Engineer: The target is a BAAT/acyl-CoA thioester hydrolase C-terminal domain-containing protein from Sphingobacterium haloxyli: MEKMFKLVKDPVFIVGCRADRVTPVARYARHYHALIEHSEYFEFDGEVGHYVMLPEASDEVKKETPEVFVDDPSVDRKSVHQKVIDLAIDFFAEHINKV

The starting binder is a nanobody, numbered sequentially along its chain: QVQLVESGGGLVQAGGSLRLSCAASGNLENIIMMGWYRQTPGSQRELVATIARPFGDFAGNTNYVDSVKGRFTISGDNAKNTVYLQMSSLKPEDTAVYYCNLVKLDFDHFIFIFYWGQGTQVTVSS

The predicted pose of the binder on its target:
Amino acid sequence: MEKMFKLVKDPVFIVGCRADRVTPVARYARHYHALIEHSEYFEFDGEVGHYVMLPEASDEVKKETPEVFVDDPSVDRKSVHQKVIDLAIDFFAEHINKV
Amino acid sequence: QVQLVESGGGLVQAGGSLRLSCAASGNLENIIMMGWYRQTPGSQRELVATIARPFGDFAGNTNYVDSVKGRFTISGDNAKNTVYLQMSSLKPEDTAVYYCNLVKLDFDHFIFIFYWGQGTQVTVSS
């Protein structure tokens, strides 16, 4: 018996980042969205990369590991985090008794 | 994975105060938000308050349903992995089971993962 029916019925929200070079959306986020028919999906466009979802770092940590903690100048990490929070709130409002 | 334990509920007269606590334990990496929801029998759970954990600290935005603004305050203690709901000027319509909620982002798959506590009863008498 396949477990896919249970997975298809559960509420799932997937977030992708178009500029993610570590887990490219074509092989990961978009692929999972295609496999999970009832999933909801939001994709950041522009230069939002893989590491944007990590916490804001101090200036010292940014200096030490810029490839992880320094975003493209067009990206505001705090704004991306706020968008993710807003998406989670909206998703919960739609599915609160199904989780 | 993650366990959420609420406490602080009880019976209180209208106009009174209570402080709810929610202690989180387990794998607490990549938390993006915690919050409080409430539910009366026969109804959907409704949002009460959320506090953003901007991927590491409780320094993010708070949000409240209009009916509790000015009366309830959500706050967090990162060292204890605990969020609080300070409830004042309580009204009979605040009577409900209050649930703690925690939202993680699965960093490898970018999927929201949701956890709920068992709930704590708040009863506000006239």

Where does it sit?

Analyst: All structures and binding effects here are inferred by computation, not observed. The binder's CDR3 loop makes backbone hydrogen bonds with the target's strand at Phe13 and Val15, and reaches target Tyr32 and the loop from His50 to Pro55. CDR2 also meets that loop. All three CDRs and some framework residues touch the target's helical face from His81 to Ile96.

Engineer: The best design so far is our reference, beginning with this one. Binder Phe55 touches target Met53, Pro55 and His81, and binder His109 touches target Tyr32. Do F55G and H109E together give better affinity?

Analyst: No, predicted affinity is poorer, and no reliable pose emerges. Losing a ring or adding a negative charge could each be responsible.

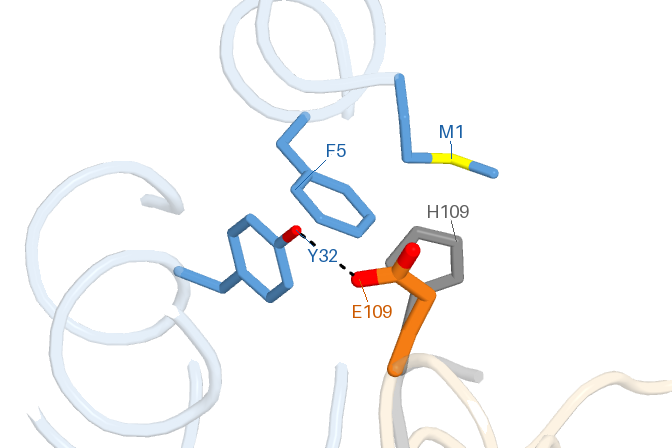
H109E near target Met1, Phe5 and Tyr32, with the old side chain gray, the new one orange and target residues blue. Dashes in these pictures mark polar contacts in a single prediction; only those that persist from model to model count as bonds in the text.

Engineer: Binder Arg53, in CDR2, has no consistent target contact. Is the R53H variant worse at binding?

Analyst: No, it's predicted to be better, and becomes the reference. The histidine hydrogen-bonds to the backbone of target Met53 and rests against Pro55 and His81, while binder Phe55 leaves Met53 and Pro55. A compact polar ring probably fits here better than a long, flexible cation.

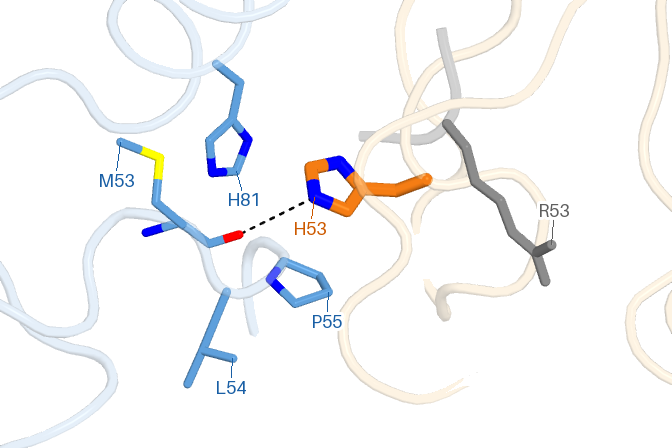
R53H with target Met53, Leu54, Pro55 and His81.

Engineer: H53R replaces that histidine, and N101S shortens a CDR3 residue touching target Phe92. Does the pair make the association less stable?

Analyst: Yes, the modelled association is less stable, with no dependable pose. Undoing the previous gain could explain that, so the serine's effect is unclear.

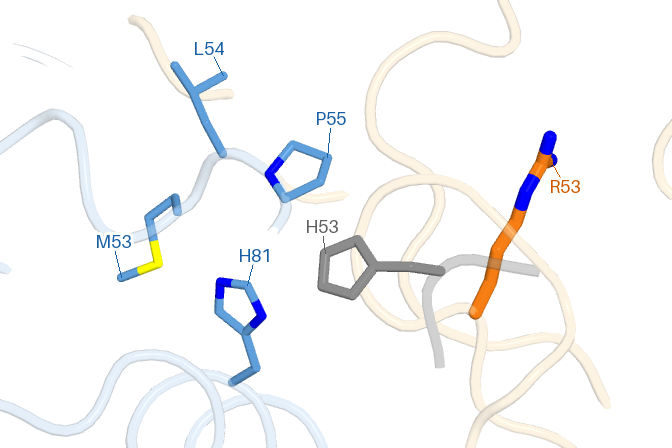
H53R with target Met53, Leu54, Pro55 and His81.

Engineer: In CDR3, Leu105 touches target Met53, and His109 touches target Tyr32. Does the design with L105Y and H109Y retain less affinity?

Analyst: No, it's predicted to hold more, and both mutations join the reference. The tyrosines keep those contacts, and Tyr105 adds a hydrogen bond to the backbone of target Val15. That bond or the larger ring at 109 may help, but their shares can't be separated.

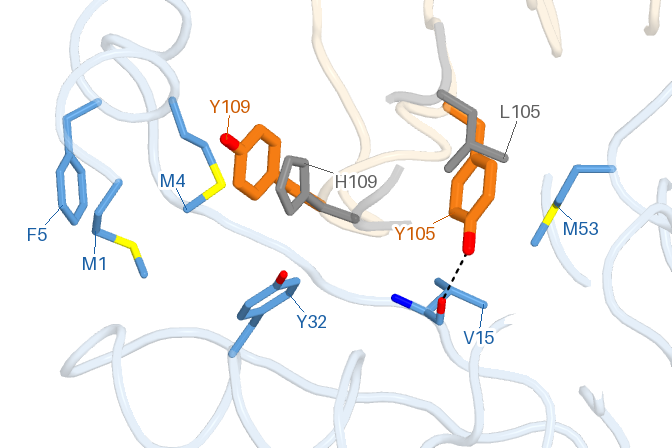
H109Y and L105Y with target Met1, Met4, Phe5, Val15, Tyr32 and Met53.

Engineer: Y109N replaces the binder ring lying against target Tyr32. Does it give better affinity?

Analyst: No, computed affinity is poorer. Asparagine still reaches Tyr32, but a small amide probably offers less packing surface than an aromatic ring.

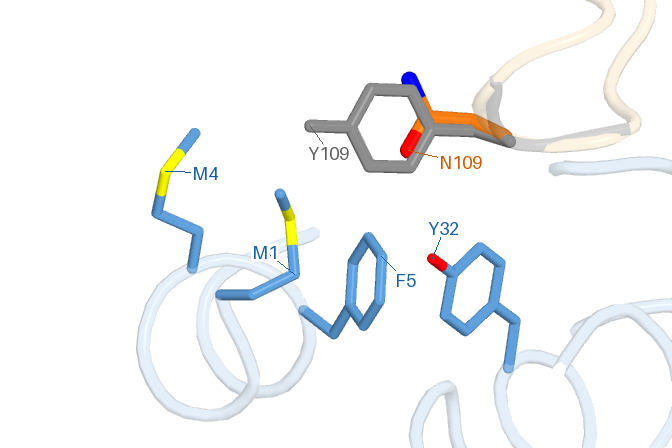
Y109N with target Met1, Met4, Phe5 and Tyr32.

Engineer: Phe107 in CDR3 lies against target His50, Met53 and Leu54. Is F107V worse at binding?

Analyst: Yes, worse in the prediction. Valine makes no lasting contact. Although hydrophobic, it seems too short to reach that loop.

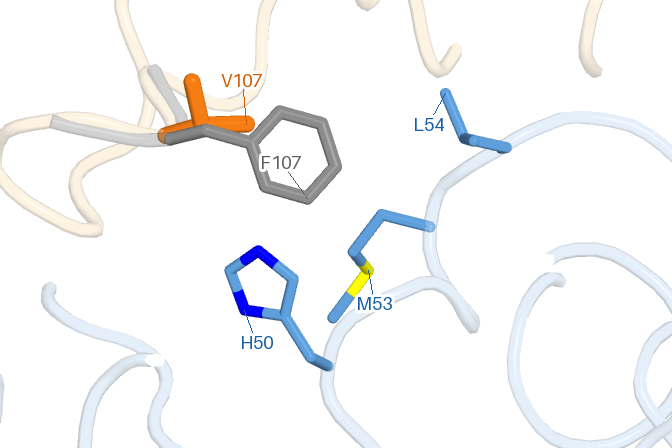
F107V with target His50, Met53 and Leu54.

Engineer: Ile32 in CDR1 only grazes target Met53 and Val84. Does I32G make the association less stable?

Analyst: Yes, the predicted association is far less stable. Glycine has no steady contact, binder His53 loses its backbone hydrogen bond, and binder Phe112 leaves target Ala88 and meets Met53. The isoleucine may brace neighboring loops, which would explain a cost out of proportion to its contacts.

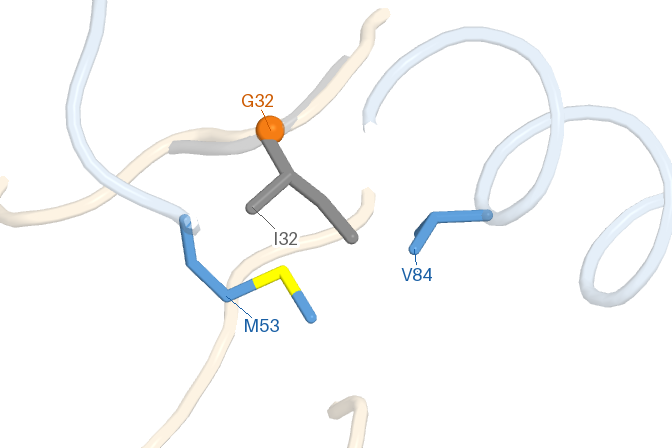
I32G with target Met53 and Val84.

Engineer: In this reference, binder His53 hydrogen-bonds to target His81 and the Met53 backbone, and touches Leu54 and Pro55. Binder Phe110 bonds backbone to backbone with target Val15 and contacts Thr23, Tyr28, Ala29 and Tyr32. Do H53L and F110W leave less affinity?

Analyst: Yes, far less is predicted, and the pose is uncertain. Leucine's side chain cannot hydrogen-bond, and tryptophan may crowd its pocket. Either could be the cause.

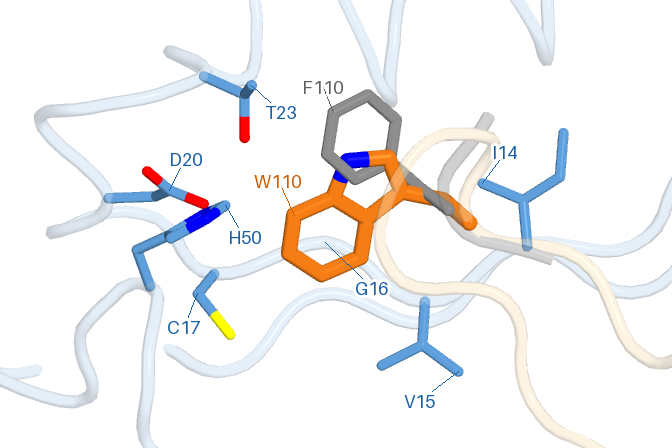
F110W with target Ile14, Val15, Gly16, Cys17, Asp20, Thr23 and His50.

Engineer: Binder Tyr109 touches target Tyr32. Binder Phe112 pairs its backbone with target Phe13 and sits against Phe13, Val15, Val84 and Ala88. Do Y109V and F112D give better affinity?

Analyst: No, predicted affinity is far poorer, without a trustworthy pose. Burying aspartate among nonpolar residues is usually costly, though losing the ring at 109 may contribute.

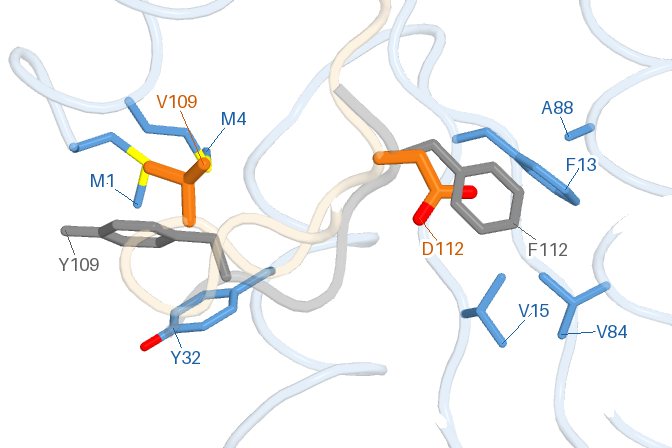
F112D and Y109V laid onto the reference pose, with target Met1, Met4, Phe13, Val15, Tyr32, Val84 and Ala88.

Engineer: F112Y adds only a hydroxyl to the ring in that same pocket. Is it worse at binding?

Analyst: Yes, far worse by prediction, with no convincing pose. The pocket probably lacks room or a hydrogen-bond partner for the hydroxyl.

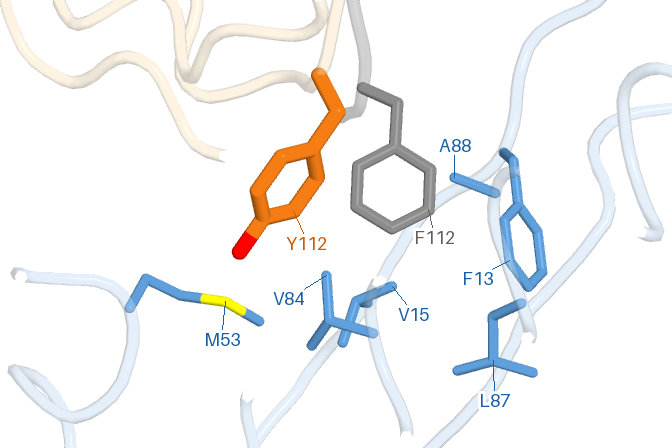
F112Y laid onto the reference pose, with target Phe13, Val15, Met53, Val84, Leu87 and Ala88.

Engineer: Binder Tyr105 bonds to the backbone of target Val15 and touches Met53. Does Y105K make the association less stable?

Analyst: Yes, it's computed to be far less stable, and no clear pose forms. Lysine's flexible chain and compact charged tip may substitute poorly for a flat hydrogen-bond donor.

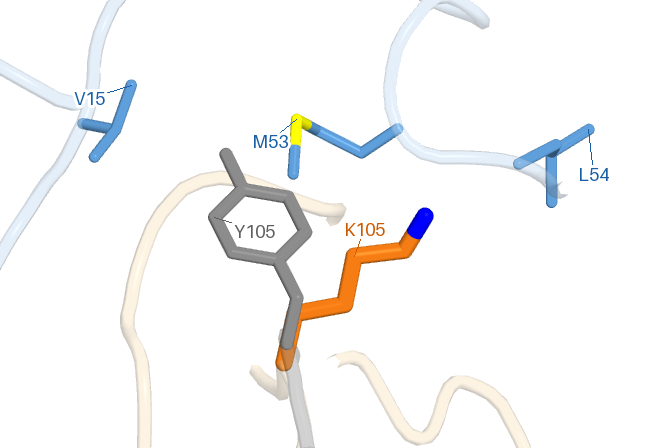
Y105K with target Val15, Met53 and Leu54.

Engineer: H53N changes the binder residue bonded to target Met53 and His81 and touching Leu54 and Pro55. Does it retain less affinity?

Analyst: Yes, far less in the model. Asparagine keeps only Pro55, and the binder also loses contacts with target Gln82, Ile85 and Ile89. Polarity alone seems insufficient without histidine's shape and reach.

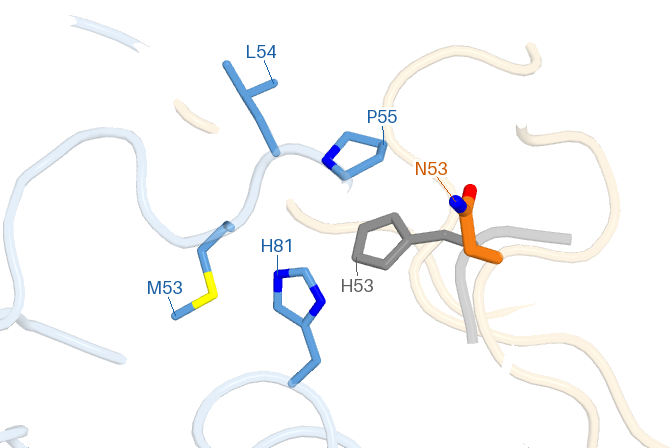
H53N with target Met53, Leu54, Pro55 and His81.

Engineer: Binder Phe112 sits among target Phe13, Val15, Val84 and Ala88. Does F112L give better affinity?

Analyst: Yes, far better predicted affinity, making this the reference. Leucine keeps those contacts and the backbone bond to Phe13. Binder Ile32 now packs against target Met53, and binder Tyr105 against target Val15. A smaller nonpolar side chain may let the loops settle closer.

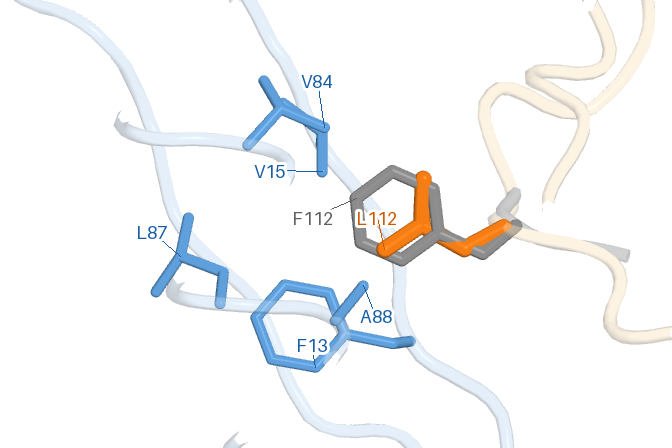
F112L with target Phe13, Val15, Val84, Leu87 and Ala88.

Engineer: Asn30 in CDR1 brushes target Leu54, and Phe114 in CDR3 contacts target Ala88, Phe91 and Ile96. Is the variant with N30T and F114M worse at binding?

Analyst: No, it's predicted to be comparable, so the reference stays. Threonine meets target Met53, methionine meets Phe92, and binder Trp116 reaches target Ile96. Hydrophobic contacts seem to be traded, though opposing effects could be cancelling.

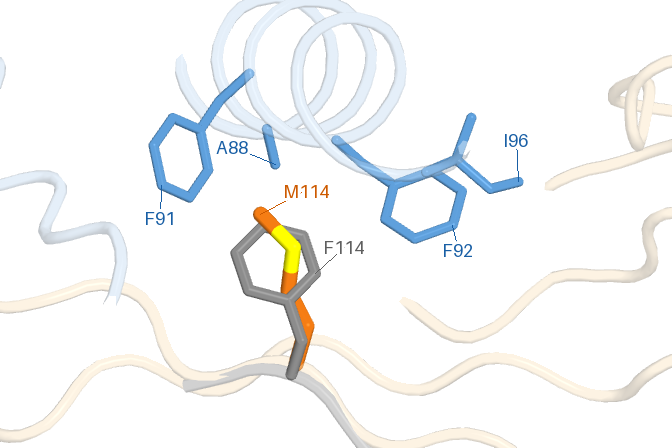
F114M with target Ala88, Phe91, Phe92 and Ile96.

Engineer: Binder Phe110 bonds to target Val15 and contacts Thr23, Tyr28, Ala29 and Tyr32, while binder Ile111 touches target Val12. Do F110P and I111G make the association less stable?

Analyst: Yes, far less stable, as modelled. Proline keeps the backbone bond but loses Thr23, glycine only skims the target's strand, and binder His53 loses its bond to target Met53. Reduced packing and altered backbone preferences could both matter.

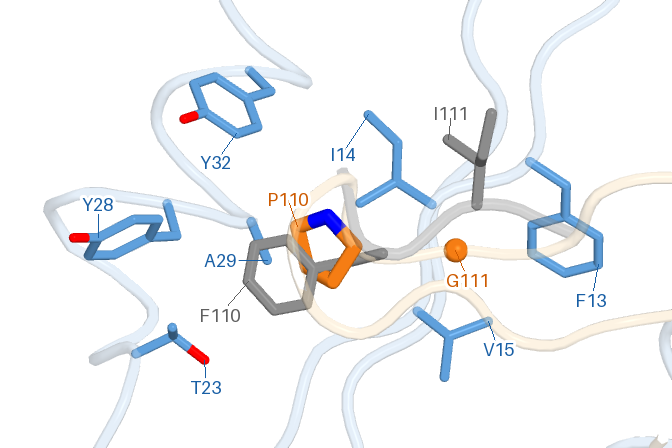
F110P and I111G with target Phe13, Ile14, Val15, Thr23, Tyr28, Ala29 and Tyr32.

Engineer: Binder Tyr105 now lies against target Val15 and Met53, still bonded to the Val15 backbone. Does Y105E retain less affinity?

Analyst: Yes, it's expected to retain less. Glutamate hardly touches either residue and loses the bond, while binder Phe107 leaves target Met53 and Leu54. A carboxylate cannot donate a hydrogen bond, which may be what this spot needs.

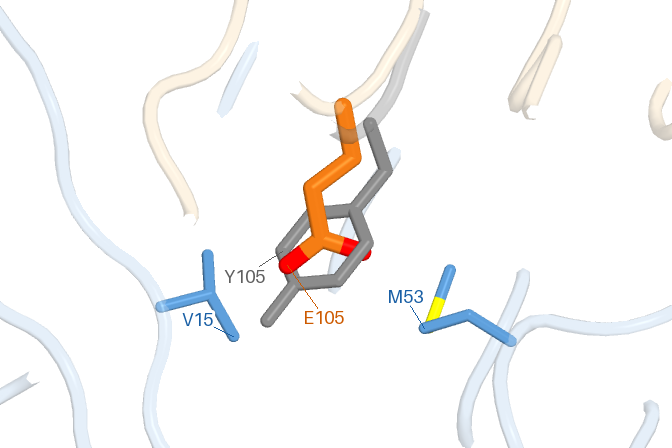
Y105E with target Val15 and Met53.

Engineer: Binder Phe107 still contacts target His50, Met53 and Leu54. Does F107M give better affinity?

Analyst: No, predicted affinity is about equal, and phenylalanine stays. Methionine keeps only His50. Unlike valine it reaches the loop, so length may matter more than a ring.

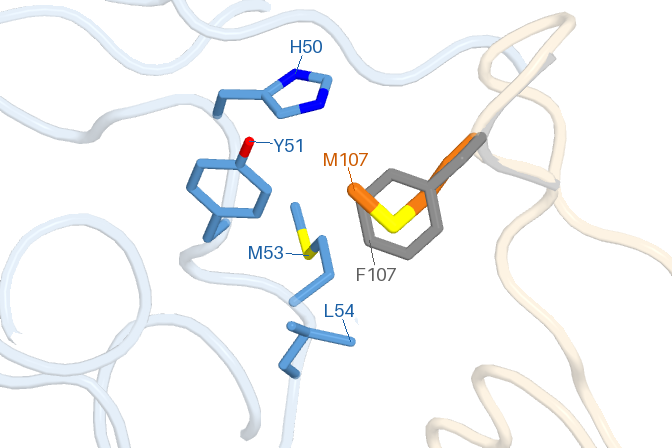
F107M with target His50, Tyr51, Met53 and Leu54.

Engineer: Thr50 in CDR2 rests on target Ile85. Is T50S worse at binding?

Analyst: No, they're comparable in the prediction, and threonine stays. Serine lightly touches target Ile85 and Ile89, so the methyl group seems dispensable. Binder His53 also loses its backbone bond, and the contacts don't explain why that costs so little.

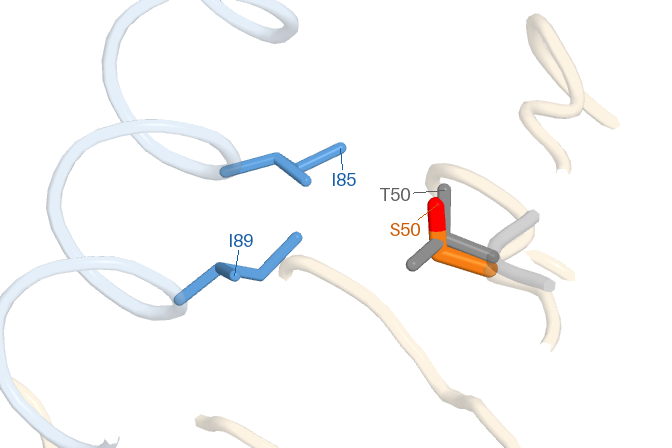
T50S with target Ile85 and Ile89.

Engineer: Y105R replaces the binder tyrosine that bonds to target Val15 and packs against it and Met53. Does the association become less stable?

Analyst: No, computed stability is about the same, so the reference is unchanged. Arginine keeps the bond and the packing. Binder Phe107 loses its loop contacts, while framework Gln44 gains target Asn97 and Val99. Arginine's flat donor group may mimic tyrosine as lysine cannot, although lysine was tried before F112L.

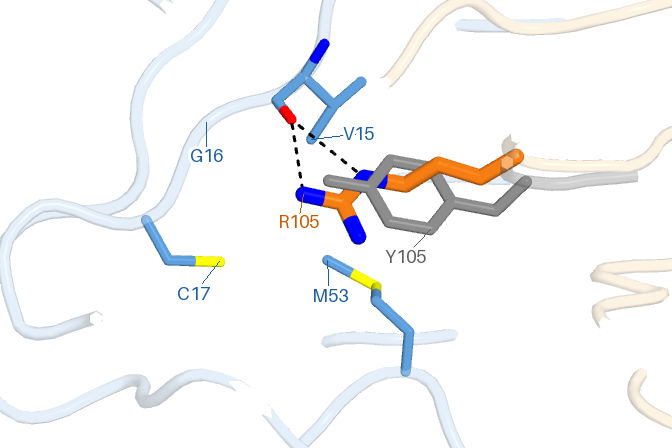
Y105R with target Val15, Gly16, Cys17 and Met53.

Engineer: Which design is best overall?

Analyst: The one carrying R53H, L105Y, H109Y and F112L, with a confidently modelled interface and far better predicted binding than the start: QVQLVESGGGLVQAGGSLRLSCAASGNLENIIMMGWYRQTPGSQRELVATIAHPFGDFAGNTNYVDSVKGRFTISGDNAKNTVYLQMSSLKPEDTAVYYCNLVKYDFDYFILIFYWGQGTQVTVSS

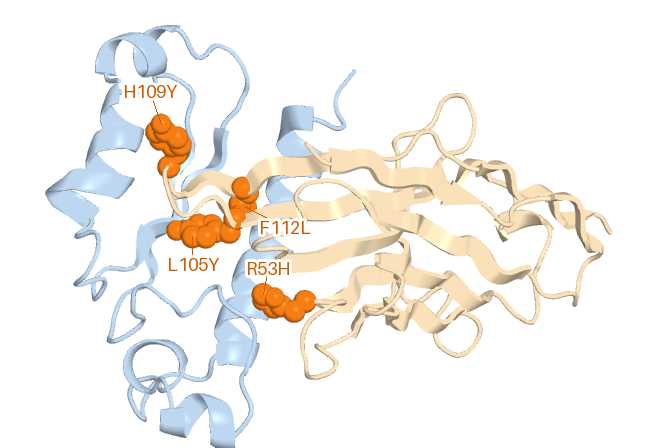
The final complex, with the target pale blue, the binder pale orange and side chains that differ from the start as orange spheres.

Engineer: What does this target want from a binder?

Analyst: The predictions favor a CDR3 that pairs with the target's strand through binder positions 110 and 112. Leucine suits 112, in the nonpolar pocket of target Phe13, Val15, Val84 and Ala88. Phe110 and Ile111 are worth keeping, though they were only changed in paired mutations.

Elsewhere on the binder, they favor histidine at 53, bonding to target Met53 and His81, and a flat donor at 105, tyrosine or arginine, for the target's Val15 backbone. Position 109 suits an aromatic ring against target Tyr32, and 107 a long hydrophobic side chain reaching target His50. Ile32 appears to provide support, while binder positions 30, 50 and 114 look more forgiving.

The predictions argue against added bulk or polarity at binder position 112, asparagine or arginine at 53, lysine or glutamate at 105, short side chains at 107 and 109, and glycine at 32.